Biochemist: The target is a LysR family transcriptional regulator: MSPSKTPPARPQTPIRPRVKVWFEAVGGYSFGFGLIAILQAVDRAGSIKQAAGVLGQSYRHIWGRIKAAEHALGHPLVETQVGGQGANRSGLTESARQLISEFLTMRDRMVQVMEDEFAPPPGQGPSPGGTGLDPEQTKGQEPTV

The starting minibinder is: MSDAKKFLRAVKRFARENEAKVVESNPESLSEEEIEELLSKGEKVSVEFESPKGKVKLELEPE

Backbone model:
Amino acid sequence: MSPSKTPPARPQTPIRPRVKVWFEAVGGYSFGFGLIAILQAVDRAGSIKQAAGVLGQSYRHIWGRIKAAEHALGHPLVETQVGGQGANRSGLTESARQLISEFLTMRDRMVQVMEDEFAPPPGQGPSPGGTGLDPEQTKGQEPTV
Amino acid sequence: MSDAKKFLRAVKRFARENEAKVVESNPESLSEEEIEELLSKGEKVSVEFESPKGKVKLELEPE
């Protein structure tokens, strides 16, 4: 007689691993990837207004988030050239580029650790990589250019 | 391997590789048994680290 006990099944509920990364400044200001994405969009678009359009948010909201961060961190992140010849251009300061680099490095490391521990067996899961697609998350509006 | 063990390995690996220190956690005592208890109750498990580069939170959230 083989005594074989089936252990009770623990909850079979799917588990969702999540990673949150943030930096915290003196005084308690903190920011996560949302600020980084704003800064990257400004860098790519060359203006805060166009970055807001790409992000699907108002110019005032994006501008406000940038200014709050600069105030809390105590240094500029975006410099805007007020040109006598028309369109303003905005670019990132060196401090902003360093901030982005440090944040993304930390986030990528932590994401990798969680993926290594919680990934499905090799050869499973969605195909990452080369399809390069899906700006659809936030229902981007047609640009009003 | 159980999700509790996977999570504890991720915590230890992150701390080691990034010079990070646990500064907060739920459960307060990070043990496999307490993690499993929280998950069986449908509760989140989380660890917050402080590192030279910033703060990071790892979570497991039962659905």

Structural biologist: All structures and outcomes here are computed, with nothing measured in a lab.

Biochemist: To decide what to keep, should we expect S40R/G54D/K55R/E59Q to bind worse than the starting design?

Structural biologist: Yes, it is predicted to bind far worse, so we keep the start. There, binder Lys55 and Glu59 make backbone hydrogen bonds to target Trp22 and Arg18, pairing the binder's third strand with a target strand. Lys55 also forms a salt bridge with target Glu24. Binder Gly54 grazes target Trp22, Phe23 and Met106, while Ser40, in the binder's second helix, makes no lasting contact. The mutant cannot be placed reliably. Aspartate may fit poorly where glycine sat, but no swap is isolated.

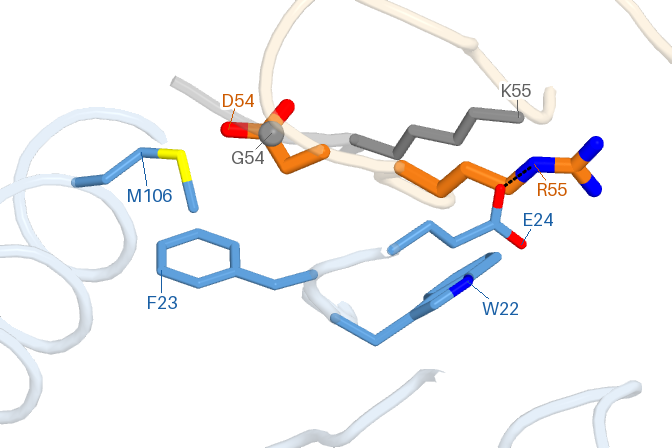
Binder swaps K55R/G54D near target Trp22, Phe23, Glu24 and Met106, with old side chains gray, new ones orange and target residues blue. These views use one predicted model apiece and draw its polar contacts as dashes; the text goes by what most predictions agree on, which may be fewer bonds.

Biochemist: How would you characterise the effect of S51T on binding?

Structural biologist: Favourable: predicted binding improves, and this becomes the running best. Ser51, on the binder's second strand, only brushes target Met106, whereas threonine rests against it. The added methyl group probably gives that greasy side chain more nonpolar surface to meet.

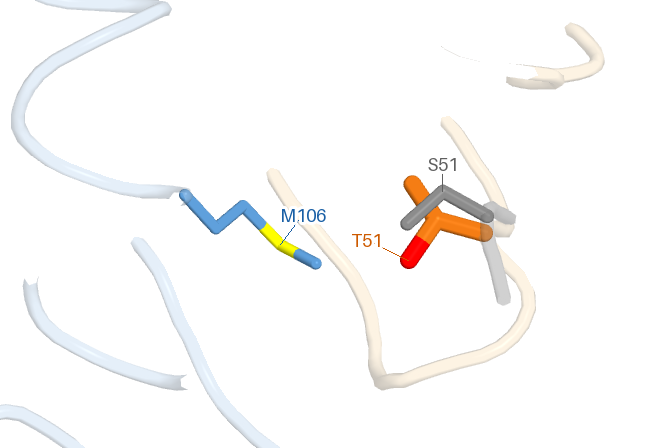
Binder swap S51T beside target Met106.

Biochemist: Does A10E impair binding?

Structural biologist: Yes, modelled binding is greatly impaired, so alanine stays. Ala10, in the binder's first helix, lightly touches target Val113, Met114 and Glu117. Glutamate presses against them, bringing its negative charge close to Glu117. Binder Lys6 and Arg9 lose their packing against Glu117, and binder Arg13 leaves Val113. Repulsion and crowding probably disturb the fit between the helices.

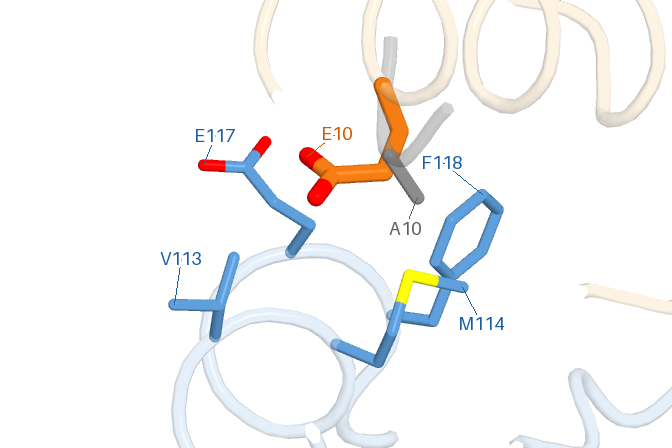
Binder swap A10E with target Val113, Met114, Glu117 and Phe118.

Biochemist: Does K53P weaken or strengthen the association?

Structural biologist: It weakens the predicted association and is dropped. Lys53, in a binder loop, lies against target Phe23 and Met106 and forms a salt bridge with target Glu102. Proline keeps the nonpolar contacts but loses Glu102. It also restricts the backbone, so the cost may come from loop shape rather than the missing charge alone.

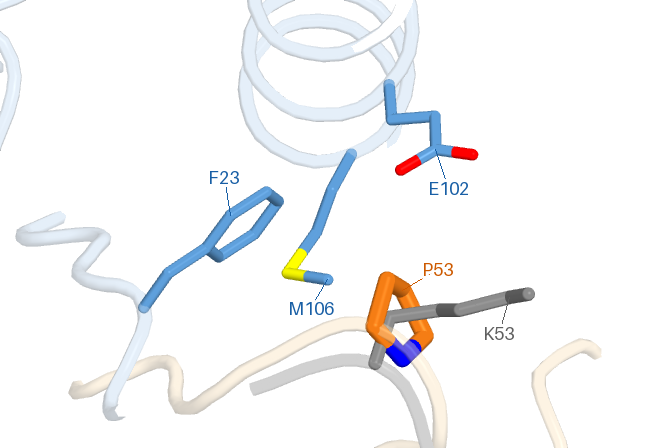
Binder swap K53P with target Phe23, Glu102 and Met106.

Biochemist: Should E63L bind worse than the running best?

Structural biologist: Yes, it is expected to bind worse, so we leave it. The binder's terminal Glu63 makes a backbone hydrogen bond to target Pro14 and leans on target Arg16. Leucine preserves this and reaches target Ile15. Elsewhere, binder Asn18 gains contact with target Met110, but binder Leu60 loses Ile15 and binder Glu59 loses its salt bridge to target Lys20. Those losses may outweigh the gains.

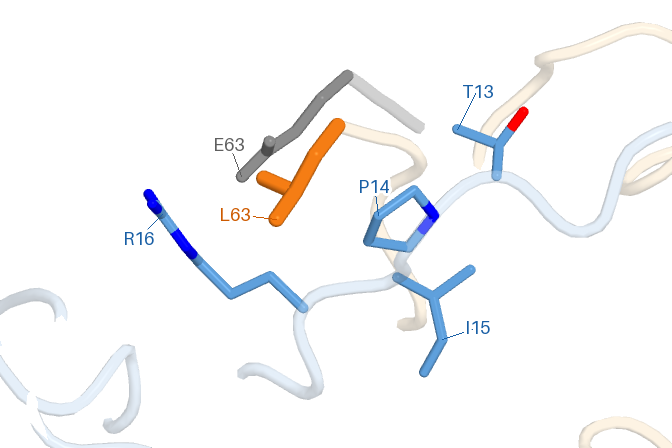
Binder swap E63L with target Pro14, Ile15 and Arg16.

Biochemist: What is the effect of K57V/E59A/E61Y/P62V?

Structural biologist: Very unfavourable: computed binding suffers greatly, and the running best stands. The binder's third strand keeps its backbone pairing and even adds packing, Val57 against target Lys20, Tyr61 against target Arg18, and Val62 against target Thr13 and Ile15. However, the salt bridges from binder Glu59 to Lys20 and binder Glu61 to Arg18 disappear, as does proline's rigidity. This basic stretch of the target may prefer acidic partners, though the swaps cannot be judged separately.

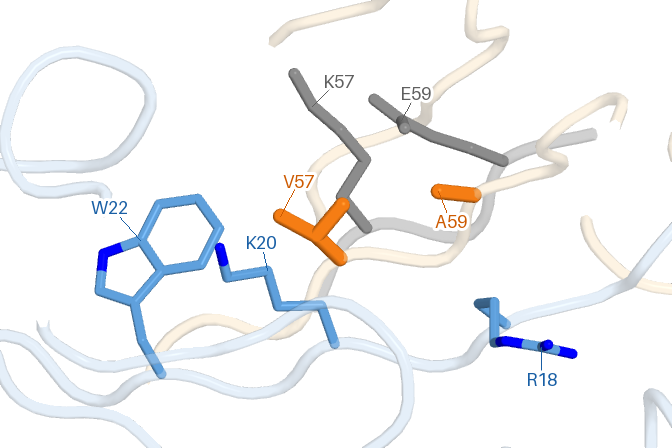
Binder swaps K57V/E59A with target Arg18, Lys20 and Trp22.

Biochemist: Is binding impaired by F14V/K53V/L58F?

Structural biologist: No, predicted binding improves, and these swaps join Thr51 in the running best. On the binder's third strand, Phe58 keeps leucine's contacts with target Val19, Met110 and Met114 and adds Val113. In the first helix, the smaller Val14 keeps Met110 and also reaches Val113. Moving the aromatic bulk from helix to strand may suit this hydrophobic patch, but credit belongs to the set. Binder Val53 retains Met106 while losing target Phe23 and Glu102, so that salt bridge appears dispensable here.

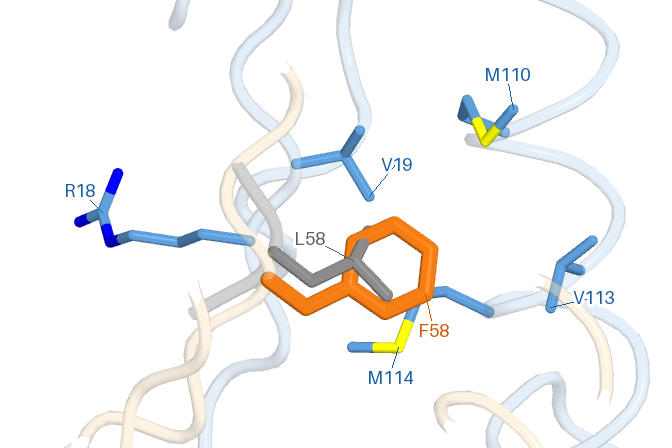
Binder swap L58F with target Val19, Met110, Val113 and Met114.

Biochemist: Is the association stronger or weaker with A10L/E48D/L60H/E61L?

Structural biologist: Weaker in the prediction, so none is kept. Binder Leu10 adds packing on the target helix, but binder Phe7 loses target Met114 and binder Phe58 loses target Val113, suggesting crowding. The shorter Asp48 hardly reaches target Trp22. His60 keeps leucine's partners, target Ile15, Pro17 and Phe118, although it is more polar. Leu61 loses the backbone bond to target Arg16 and the salt bridge to target Arg18. Any of these could contribute.

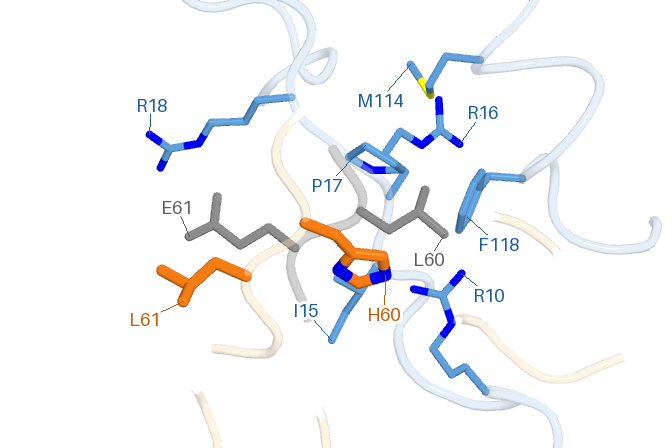
Binder swaps L60H/E61L with target Ile15, Arg16, Pro17, Arg18 and Phe118.

Biochemist: Would you expect K6R to bind worse than the running best?

Structural biologist: No, its predicted binding is about the same, and the running best is unchanged. Lys6, in the binder's first helix, sits against target Glu117 and Phe118. Arginine does too, adding a hydrogen bond to the Glu117 backbone, while binder Glu63 loses packing against target Arg16. The extra bond brings no evident net gain.

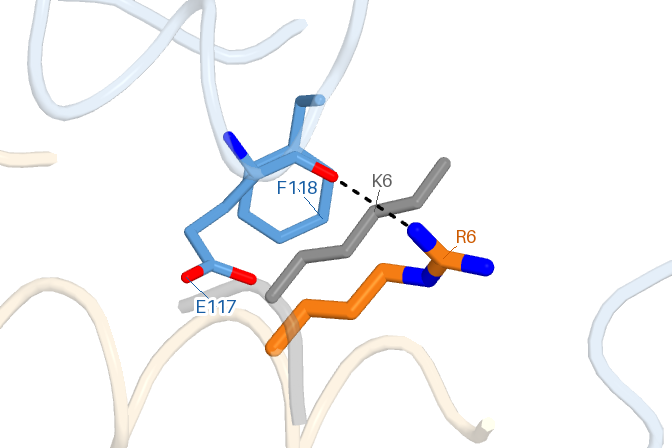
Binder swap K6R with target Glu117 and Phe118.

Biochemist: Characterise the effect of K57E.

Structural biologist: Neutral: modelled binding is essentially unaltered, and lysine stays. Either residue on this binder strand bonds to the backbone of target Lys20 and lies against target Trp22. Glutamate adds salt bridges to target Lys20 and Lys139, but such pairs may barely repay the cost of shedding water.

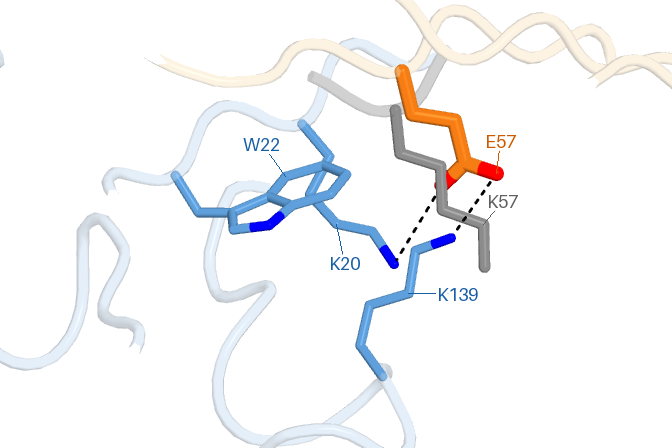
Binder swap K57E with target Lys20, Trp22 and Lys139.

Biochemist: Does R13Y impair binding?

Structural biologist: No, predicted binding is left intact, though the swap is not adopted. Arg13, in the binder's first helix, touches target Val113 and forms a salt bridge with target Asp116. Tyrosine keeps only the packing, which suggests that the bridge contributes little.

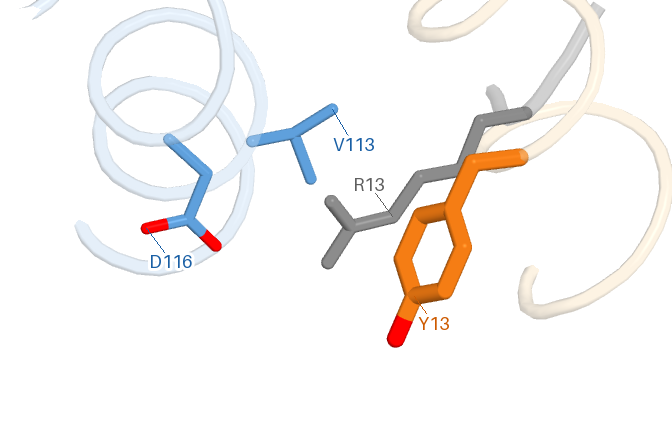
Binder swap R13Y with target Val113 and Asp116.

Biochemist: Does F7E/G54I/E63V strengthen or weaken the association?

Structural biologist: It sharply weakens the computed association and is discarded. With no dependable model of the complex, only the old contacts offer clues. Binder Phe7 rests on target Met114, a poor setting for a charge. Binder Gly54 again gains a side chain beside target Trp22, Phe23 and Met106, and valine cannot retain binder Glu63's salt bridge to target Arg16. Which matters most is unresolved.

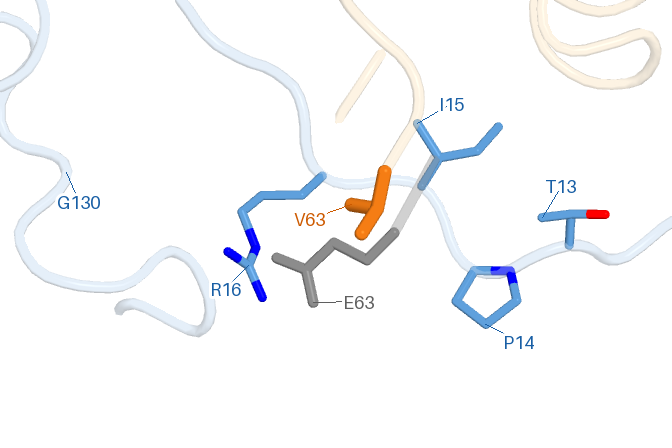
Binder swap E63V with target Pro14, Ile15 and Arg16.

Biochemist: Should E36S/K57R/E61D/E63F bind worse than the running best?

Structural biologist: No, it is expected to bind about equally, so nothing carries forward. Position 36, in the binder's second helix, has no stable target contact either way, and Arg57 keeps lysine's contacts. Binder Asp61 and Phe63 lose the salt bridges to target Arg18 and Arg16 but retain their backbone hydrogen bonds. Those bridges therefore seem individually modest, or their loss is offset.

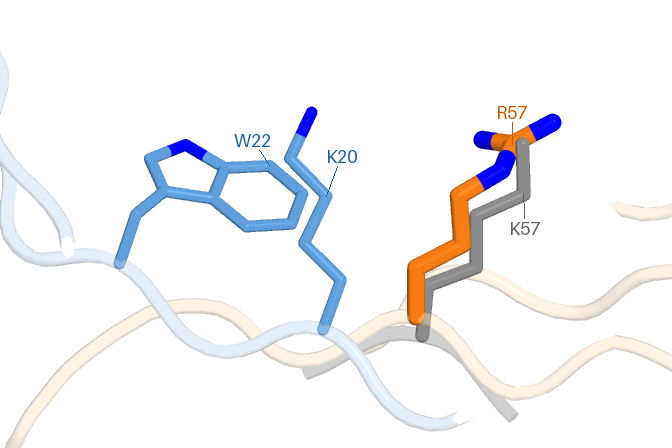
Binder swap K57R with target Lys20 and Trp22.

Biochemist: How does N18D/E48I/K57E affect binding?

Structural biologist: Neutrally: predicted binding hardly moves, and the running best holds. In a binder loop, Asp18 replaces asparagine's hydrogen bond to target Arg109 with a salt bridge. Binder Glu17 also pairs with Arg109, but binder Arg13 now lies near that positive charge, possibly cancelling some benefit. Binder Ile48 and Glu57 both preserve contact with target Trp22.

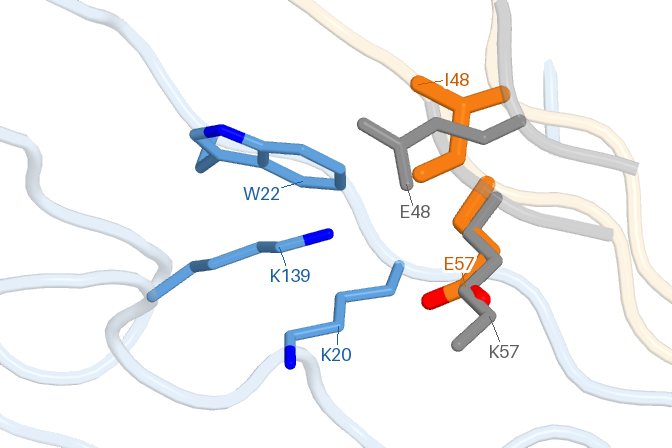
Binder swaps E48I/K57E with target Lys20, Trp22 and Lys139.

Biochemist: Does V14Y/E48G/K55W impair binding?

Structural biologist: Yes, severely in the prediction, and we drop this mutant, whose position on the target is uncertain. Binder Glu48 and Lys55 normally lie against target Trp22. Glycine removes a side chain there and may loosen the strand, while tryptophan forfeits the salt bridge to target Glu24. Binder Tyr14 might also be too bulky at target Met110 and Val113 with binder Phe58 present. These remain inferences.

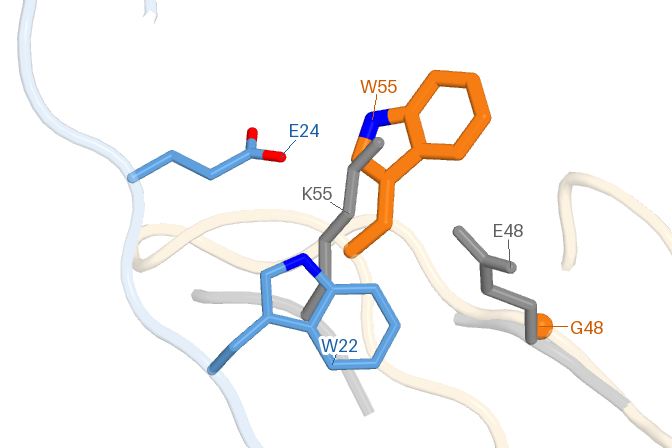
Binder swaps E48G/K55W, overlaid on the running best's pose, with target Trp22 and Glu24.

Biochemist: Does K6R/N18D/E48I/E63Q weaken or strengthen the association?

Structural biologist: It strengthens the predicted association and becomes the running best. Binder Arg6 bonds to the backbone of target Glu117, binder Asp18 and Glu17 pair with target Arg109, and Ile48 offers target Trp22 a nonpolar surface. Binder Gln63 gives up the salt bridge to target Arg16 but keeps its backbone bond and adds packing against target Ile15. K6R was neutral alone, as was N18D/E48I alongside K57E, but E63Q never appears alone, so the gain belongs to the combination.

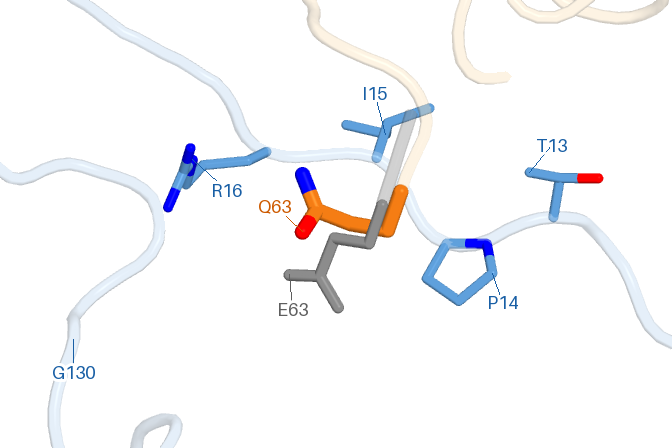
Binder swap E63Q with target Pro14, Ile15 and Arg16.

Biochemist: Which design is best overall?

Structural biologist: The one carrying K6R/F14V/N18D/E48I/S51T/K53V/L58F/E63Q, with a confidently modelled interface and far better predicted binding than the start: MSDAKRFLRAVKRVAREDEAKVVESNPESLSEEEIEELLSKGEKVSVIFETPVGKVKFELEPQ

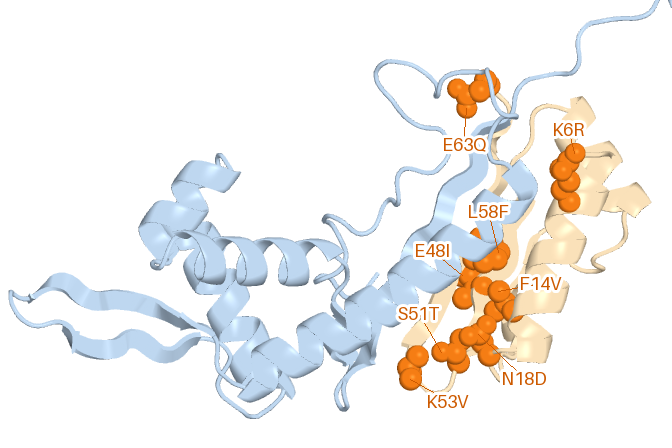
The final complex, with the target pale blue, the binder pale orange and side chains that differ from the start as orange spheres.

Biochemist: What does this target want from a binder?

Structural biologist: The predictions favour backbone pairing through binder positions 55, 57, 59, 61 and 63, along the target from Trp22 back to Pro14. Beside it, binder Phe7, Val14, Val56, Phe58 and Leu60 supply hydrophobic cover for target Pro17, Val19, Val21, Met110, Val113, Met114 and Phe118. Compact, branched Thr51 and Val53 suit target Met106, and Ile48 meets target Trp22.

Around that core they favour complementary charges: basic binder residues at 6, 9 and 55 near target Glu117 and Glu24, and acidic ones at 17, 18, 59 and 61 near target Arg109 and Arg18. Adding or removing a salt bridge often changes little, however.

They disfavour glutamate at binder position 10, proline at 53 and leucine at 63. Less certainly, because the swaps come in groups, they argue for keeping binder Ala10 and Gly54 small, and against charging position 7, stripping the side chain from 48 or removing the acids at 59 and 61 together.